The target was a thioredoxin family protein from Mycoplasma sp. Ms02, and the binder was an antibody Fv, with residues numbered sequentially along each chain.

Target sequence: MIKEANEINVDVELSTGRKVLVFYANWCGNCNMYKPVLEEYSAKSGVDVIRANIDTEKELVKQFEVQSIPATFIFENGRRVKNFLGYKPLSELETLNPVEACDICNLAIECYCKQC

Starting antibody, heavy then light chain: VH: QVQLTESGPGLVAPSQSLSITCTVSGFSLTDDDVHWVRQPPGKGLEWLVVILYIGMKVYNSALKSRLSISKDNSKSQVFLKMNSLQTDDTAMYYCAREMDMDYWGQGTTLTVSS VL: DIELTQSPATLSVTPGDSVSLSCRASQSVEKVLHWYQQKSHESPRLLIKYASELESGIPSRFSGSGSGTDFTLSINSVETEDFGMYFCQQGYNAPLTFGGGTKLEIK

The two are predicted to dock like this:
Amino acid sequence: MIKEANEINVDVELSTGRKVLVFYANWCGNCNMYKPVLEEYSAKSGVDVIRANIDTEKELVKQFEVQSIPATFIFENGRRVKNFLGYKPLSELETLNPVEACDICNLAIECYCKQC
Amino acid sequence: QVQLTESGPGLVAPSQSLSITCTVSGFSLTDDDVHWVRQPPGKGLEWLVVILYIGMKVYNSALKSRLSISKDNSKSQVFLKMNSLQTDDTAMYYCAREMDMDYWGQGTTLTVSS
Amino acid sequence: DIELTQSPATLSVTPGDSVSLSCRASQSVEKVLHWYQQKSHESPRLLIKYASELESGIPSRFSGSGSGTDFTLSINSVETEDFGMYFCQQGYNAPLTFGGGTKLEIK
Repeated sequence: MIKEANEINVDVELSTGRKVLVFYANWCGNCNMYKPVLEEYSAKSGVDVIRANIDTEKELVKQFEVQSIPATFIFENGRRVKNFLGYKPLSELETLNPVEACDICNLAIECYCKQC
Repeated sequence: QVQLTESGPGLVAPSQSLSITCTVSGFSLTDDDVHWVRQPPGKGLEWLVVILYIGMKVYNSALKSRLSISKDNSKSQVFLKMNSLQTDDTAMYYCAREMDMDYWGQGTTLTVSS
Repeated sequence: DIELTQSPATLSVTPGDSVSLSCRASQSVEKVLHWYQQKSHESPRLLIKYASELESGIPSRFSGSGSGTDFTLSINSVETEDFGMYFCQQGYNAPLTFGGGTKLEIK
């Protein structure tokens, strides 16, 4: 299911399980194409997707150092394990499902785990 | 007190390039977006481009091949370049703040004439 | 591109009249529709944001309504300072676009 993030709820929403955080804007064409793909991904995988609007959540945008949208961050139990920029088709998002909690990938911006 | 002020060359020959500057005060370019919008004499408004507070740029696709936007956050300045000017580029050029364009500059007139 | 069609092109009224200005979008813009006033030789001035939110400092005689494709700006009891051009603008999808305008003039 897709939820909207703010400064109050974001830490709780990201704290448990696998979560996907996506930064977007309503006027962003690639973000608009991405939304139904994210909805389908969440429905099929059971992974919660949380979205943050860059026009209203400017402090979250600065905290995550977002410089382009859409921007996607993958969390496992409150830890960032992977992030990437741009639209991704469903087939590409589905490849993320085999990459479970990858504790050896501790990079702030991008995480690649060969073992997963 | 939010203020935006445009400055530019006034008169330019066809085929030349435009460079205009929006100088802002009362807010930081790291906090708010800045748009460029033009208005030909007696005509409606045409959105050209925005540079976001994060630095991302979004161009009107009809003009993208001729437009370039940049900013200097420390100088509170936003810069617009437009290449290959034609007489139908004659307009008042405005900068405006935020996605809802709540503050506008006074505008600077560009005349493209041989 | 999302096209905004404003009607009427010109509206002639007497001070004290109440009027409604229409803006129709070629596709849904949800509520991301803004209204501006532009007087002769002046920059546009934001009146209404997000279809119905009155901008700070704008008189309460101005109001906005609508969602999706059909939007209305209403002026209750027009005053002499209200004459000028009115533009709608969608911020839903790039390129951002403006309507062609409605001229509000004295009868």

The structures and binding effects reported here are plausible, but all of them were computed and none was measured.

The first mutant carried heavy tyrosine 53 to aspartate, and it scored far below the parent, which was kept. In the parent, Tyr53 sat in the second heavy-chain loop, where its side chain hydrogen-bonded to the backbone of target Ile54 and lay against target Lys58 and Val61. With aspartate, no reliable placement was predicted. The small, charged side chain probably could not replace the broad contact of the aromatic ring, even with a lysine nearby.

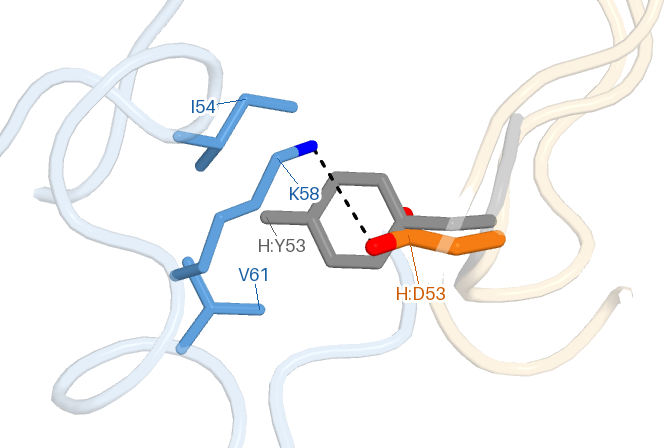
Heavy tyrosine 53 to aspartate beside target Ile54, Lys58 and Val61, with the old side chain in gray, the new one in orange and the target's residues in blue. Here and below, any dashes link polar atoms that lie close in one sampled model; the discussion ignores those that don't recur across predictions.

In the next mutant, light tyrosine 92 became histidine, and the design ranked higher than the parent. The mutation was carried forward. Residue 92 lies in the third light-chain loop, where its backbone hydrogen-bonded to the backbone of target Trp27 both before and after the change. The listed contacts therefore do not explain the gain.

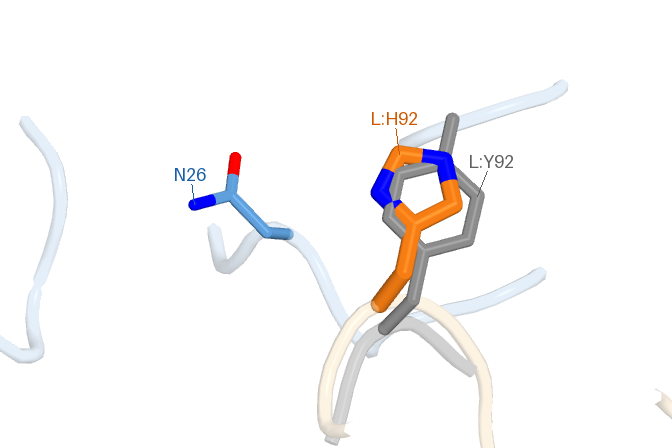
Light tyrosine 92 to histidine, shown with target Asn26.

Light asparagine 93 to histidine, one residue along the same loop, ranked level with the parent and was not kept. Asn93 made only slight contact with target Asn26, Trp27 and Asn32. Histidine was just as peripheral, touching Trp27, Gly29 and Asn32, so a polar residue was exchanged for another at little predicted cost.

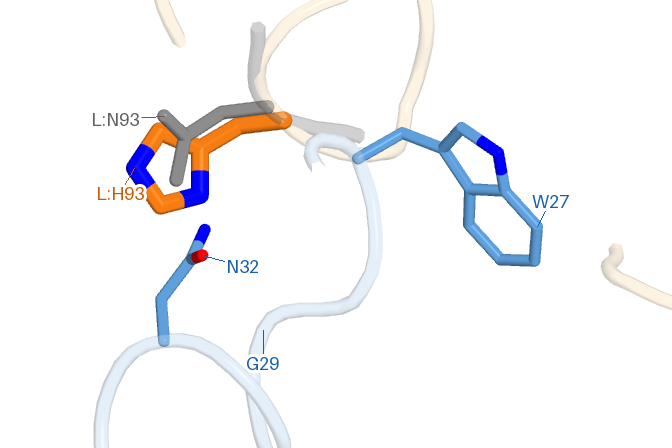
Light asparagine 93 to histidine, shown with target Trp27, Gly29 and Asn32.

Three mutations came together in the following mutant: heavy tyrosine 53 to asparagine, heavy isoleucine 54 to valine, and light leucine 96 to arginine. It scored far below the parent and was dropped. Heavy Tyr53 had its contacts with Ile54, Lys58 and Val61, heavy Ile54 rested on target Gln67, and light Leu96 lightly touched Trp27. None of the replacements could be placed with confidence. Losing the aromatic ring at 53 may have contributed, but the trio cannot show which mutation mattered most.

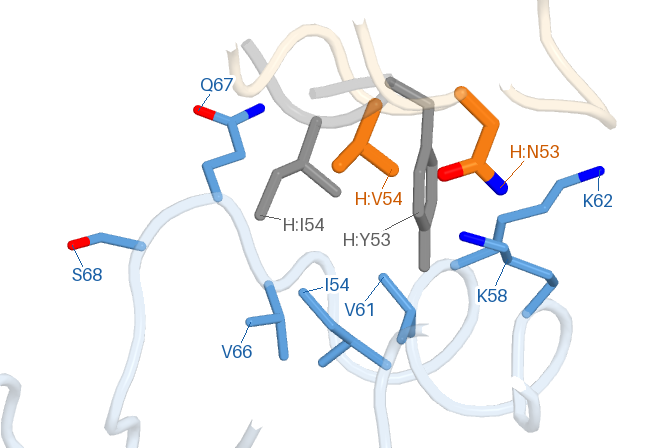
Heavy tyrosine 53 to asparagine and heavy isoleucine 54 to valine, near target Ile54, Lys58, Val61 and Gln67.

Another triple mutant combined heavy aspartate 32 to tyrosine, heavy methionine 99 to glutamate, and light histidine 92 back to tyrosine. It, too, ranked far lower, and the parent stood. Asp32, in the first heavy loop, had formed a salt bridge with target Lys58, while Met99, in the third, had covered part of Trp27. The model gave no dependable position for any of the three new residues. A charged glutamate seems a poor partner for the tryptophan ring, though the blame could not be divided.

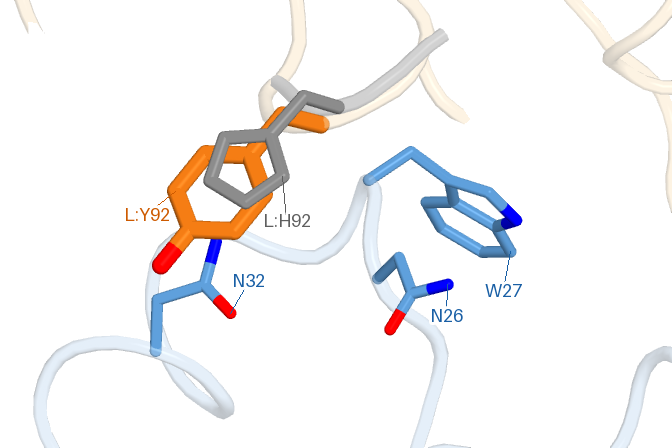
Light histidine 92 to tyrosine, shown with target Asn26, Trp27 and Asn32.

Heavy methionine 56 to phenylalanine scored below the parent, which was retained. Met56, in the second heavy loop, had nestled against target Ser68 and Ile69; phenylalanine kept only Ser68. New contacts with target Lys62, from the backbone of heavy Thr30 and from heavy Tyr53, did not make up the difference. The bulkier, more rigid ring was perhaps less able to fit against Ile69.

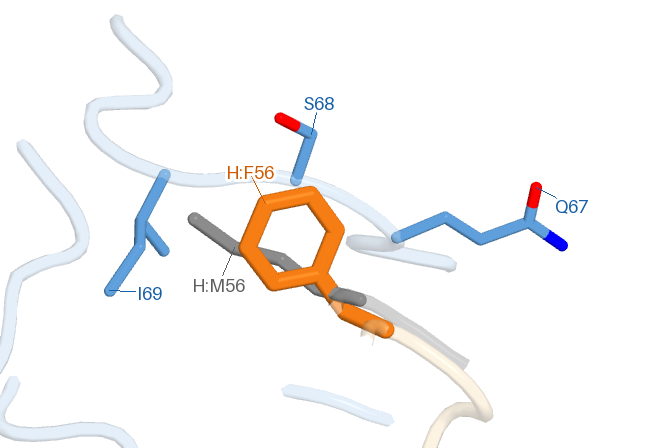
Heavy methionine 56 to phenylalanine, shown with target Gln67, Ser68 and Ile69.

When heavy aspartate 32 to tyrosine was made alone, the mutant ranked about the same as the parent and was not adopted. The salt bridge with target Lys58 gave way to a glancing contact. Other acidic residues lay near that lysine, which may be why losing one charge cost so little. It also suggests that this mutation by itself did not account for the earlier triple mutant's large fall.

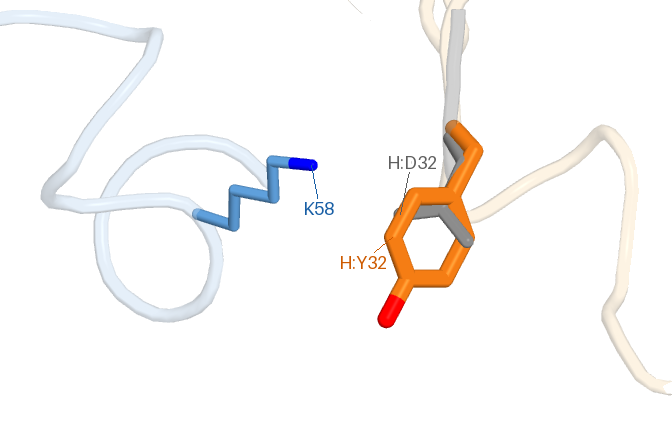
Heavy aspartate 32 to tyrosine, shown with target Lys58.

Light leucine 96 to arginine, also made alone, scored below the parent and was discarded. Both side chains only grazed target Trp27, so the contacts themselves scarcely changed. One possible reason is that a charged residue was less at ease than a greasy one beside the tryptophan.

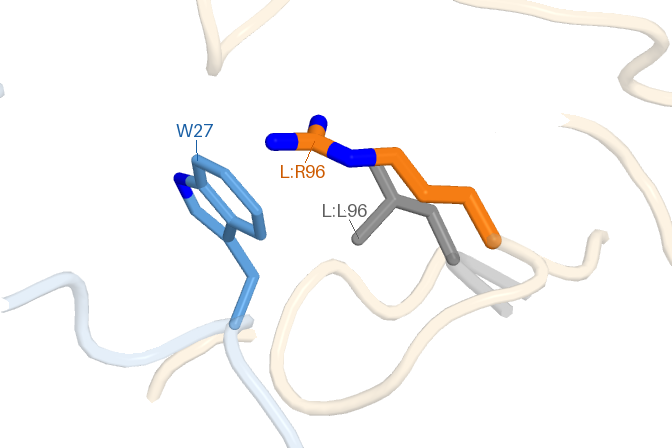
Light leucine 96 to arginine, shown with target Trp27.

The next mutant joined heavy aspartate 31 to leucine, light valine 32 to isoleucine, and light asparagine 93 to isoleucine. It ranked lower than the parent and was set aside. Heavy residue 31 kept its backbone hydrogen bond to target Lys58, and light Ile32 gained firmer contact with target Asn26, while light residue 93 remained marginal. Leucine did remove a negative charge near Lys58, which may have hurt, but the three effects could not be separated.

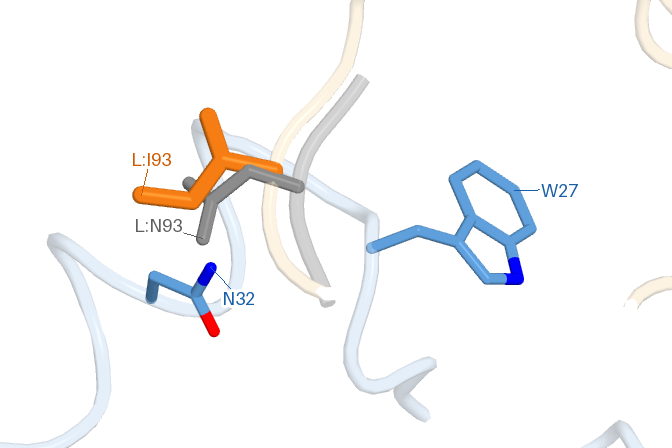
Light asparagine 93 to isoleucine, shown with target Trp27 and Asn32.

Heavy glutamate 98 to phenylalanine, light histidine 92 to threonine and light asparagine 93 to glutamate were then tried together. This mutant scored far below the parent, which remained in place. Glu98, in the third heavy loop, had held a salt bridge with target Lys58 that phenylalanine could not form. None of the new side chains was confidently positioned, and the group left open which change did the damage.

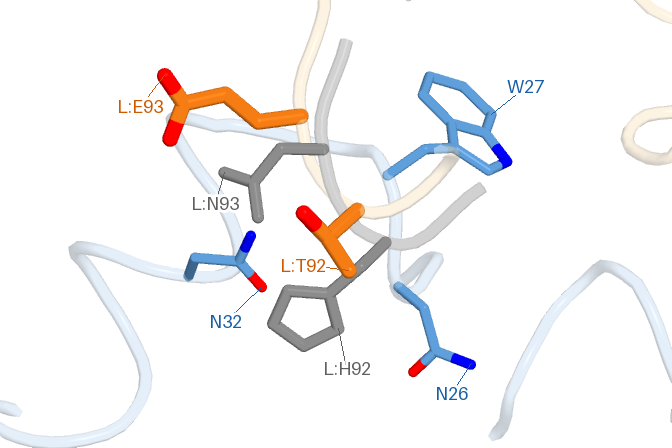
Light histidine 92 to threonine and light asparagine 93 to glutamate, shown with target Asn26, Trp27 and Asn32.

Heavy glutamate 98 to histidine tested that position on its own, and the mutant again ranked far lower. The parent was unchanged. Histidine carries no negative charge, so it could not replace glutamate's salt bridge with Lys58, and its own placement was uncertain. The likeliest reading is that the acid itself was needed here.

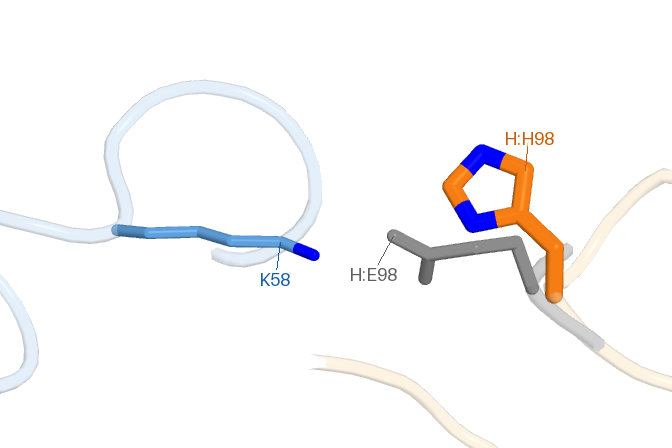
Heavy glutamate 98 to histidine, shown with target Lys58.

Heavy leucine 52 to tryptophan, heavy tyrosine 53 to leucine and heavy methionine 99 to leucine made up the following mutant, which scored far below the parent and was rejected. Leu52 and Met99 had both leaned on target Trp27, and Tyr53 had its usual contacts around Lys58. The predicted arrangement was no longer trustworthy. Leucine is greasy but lacks tyrosine's hydroxyl and ring, a plausible part of the loss, although the larger residue at 52 may also have contributed.

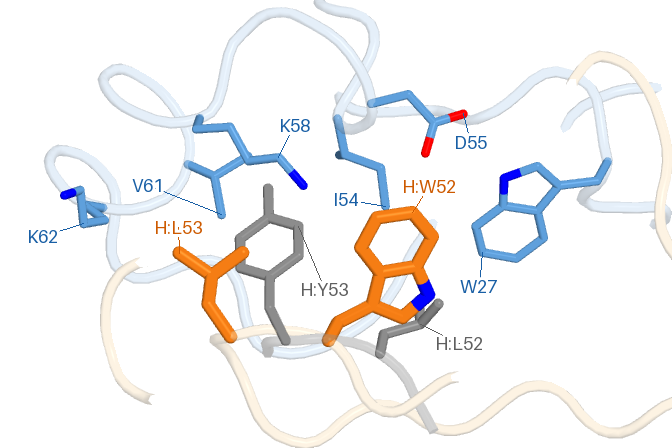
Heavy leucine 52 to tryptophan and heavy tyrosine 53 to leucine, near target Trp27, Ile54, Lys58 and Val61.

A related mutant paired the same heavy leucine 52 to tryptophan with heavy tyrosine 53 to serine and heavy isoleucine 54 to threonine. It ranked far lower as well, leaving the parent as it was. Serine keeps a hydroxyl but not the ring, and threonine is more polar than the isoleucine that had touched Gln67. Again no new side chain was reliably placed, and the three could not be told apart.

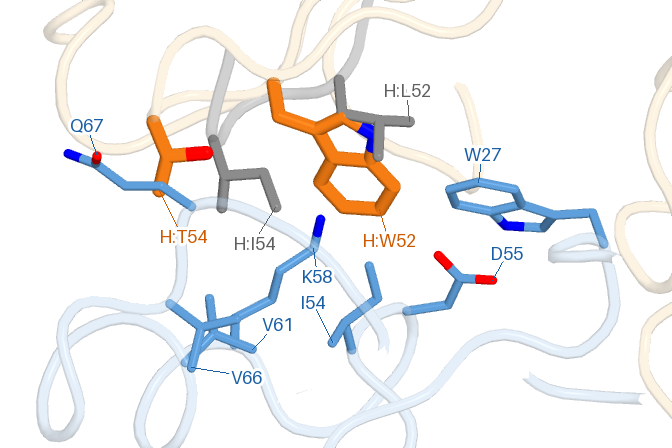
Heavy leucine 52 to tryptophan and heavy isoleucine 54 to threonine, near target Trp27, Ile54, Val66 and Gln67.

Light alanine 94 to tryptophan scored far below the parent and was not kept. Ala94, in the third light loop, joined its backbone to that of target Trp27 through a hydrogen bond. With tryptophan, that contact could not be predicted with any confidence. The much larger side chain may simply have been too big for the space.

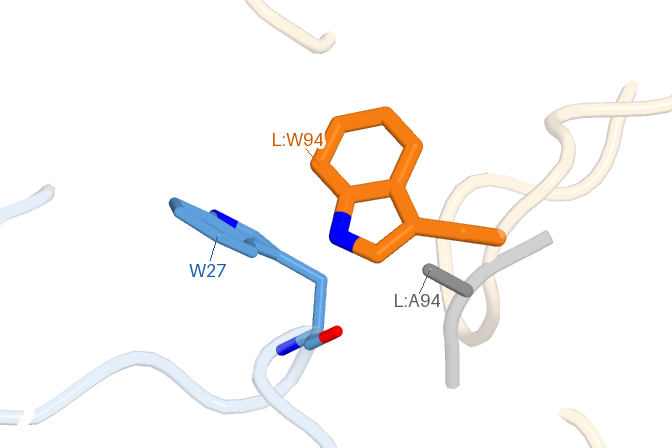
Light alanine 94 to tryptophan, shown with target Trp27.

Heavy tyrosine 53 to alanine, light alanine 94 to glycine and light leucine 96 to arginine were combined next, and the mutant ranked far lower. The parent carried on. Arginine 96 alone had produced a smaller drop, so the other two mutations, or the combination, probably added to it. Alanine leaves almost nothing of the tyrosine side chain that had met Ile54, Lys58 and Val61.

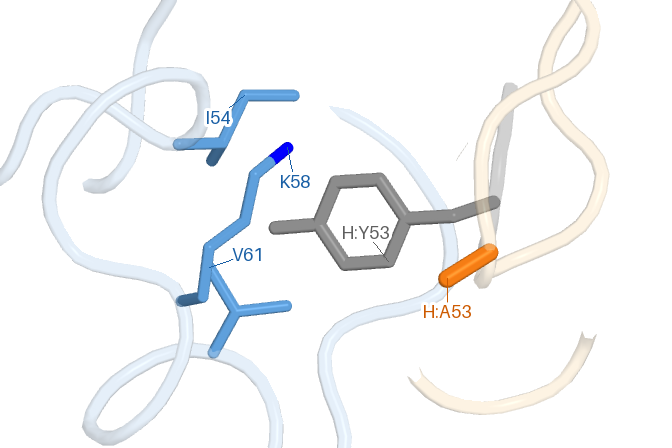
Heavy tyrosine 53 to alanine, shown with target Ile54, Lys58 and Val61.

The next mutant brought together heavy aspartate 31 to tyrosine, heavy methionine 99 to alanine, and light glycine 91 to tryptophan. It scored above the parent, and all three mutations were carried forward. Heavy Tyr31 kept the backbone hydrogen bond to Lys58 and added side-chain contact with it, while light Trp91 settled against target Trp27. In exchange, Ala99 had no steady contact and light His92 lost its backbone bond to Trp27. The added aromatic surface may have outweighed these losses, but the shares of the three remain unknown.

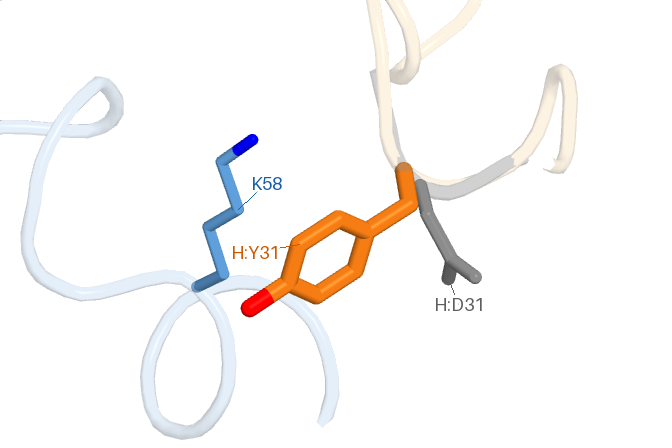
Heavy aspartate 31 to tyrosine, shown with target Lys58.

That last mutant was the best design overall. It ranked far above the starting antibody, with moderate confidence in its predicted interface, and differed from it by light histidine 92, heavy tyrosine 31, heavy alanine 99 and light tryptophan 91.

Final antibody, heavy then light chain: VH: QVQLTESGPGLVAPSQSLSITCTVSGFSLTYDDVHWVRQPPGKGLEWLVVILYIGMKVYNSALKSRLSISKDNSKSQVFLKMNSLQTDDTAMYYCAREADMDYWGQGTTLTVSS VL: DIELTQSPATLSVTPGDSVSLSCRASQSVEKVLHWYQQKSHESPRLLIKYASELESGIPSRFSGSGSGTDFTLSINSVETEDFGMYFCQQWHNAPLTFGGGTKLEIK

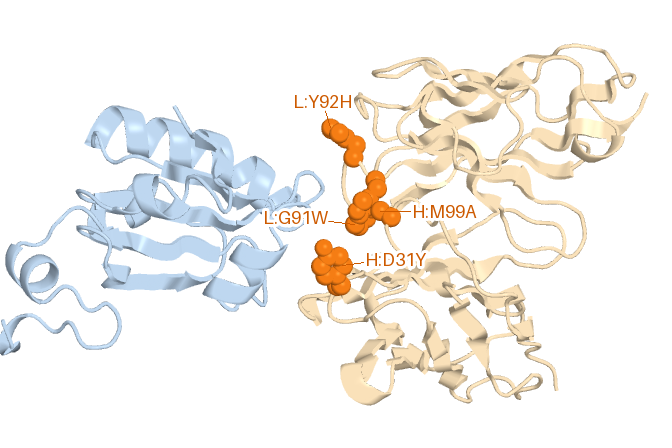
The whole final complex, with the target in pale blue, the binder in pale orange and the side chains that differ from the start as orange spheres.

Taken together, the predictions favored a binder that grips two places on this target: Lys58 with its neighbors, and Trp27. At Lys58, heavy position 98 called for an acid, since histidine alone was far worse. Heavy position 53 called for tyrosine: aspartate alone failed badly, and asparagine, leucine, serine and alanine all sat in mutants that did too. Heavy Asp32 still formed a salt bridge in the final model, yet tyrosine served about as well there. At heavy 31, tyrosine appeared in a better group and leucine in a worse one, which hints at an aromatic residue without proving it.

Around Trp27, light position 94 needed to stay small, and light 96 favored leucine over arginine. Tryptophan at light 91 looked promising, but only as part of a group. Light 92 favored histidine over tyrosine for reasons the contacts did not reveal, and light 93 accepted histidine without penalty. Near Ser68 and Ile69, heavy 56 suited flexible methionine better than phenylalanine. Heavy 52 and 54 were changed only alongside Tyr53, so their own preferences stayed open. The changes to avoid, as far as these predictions go, were removing the acid at heavy 98 or the tyrosine at heavy 53, and forcing bulk into light 94.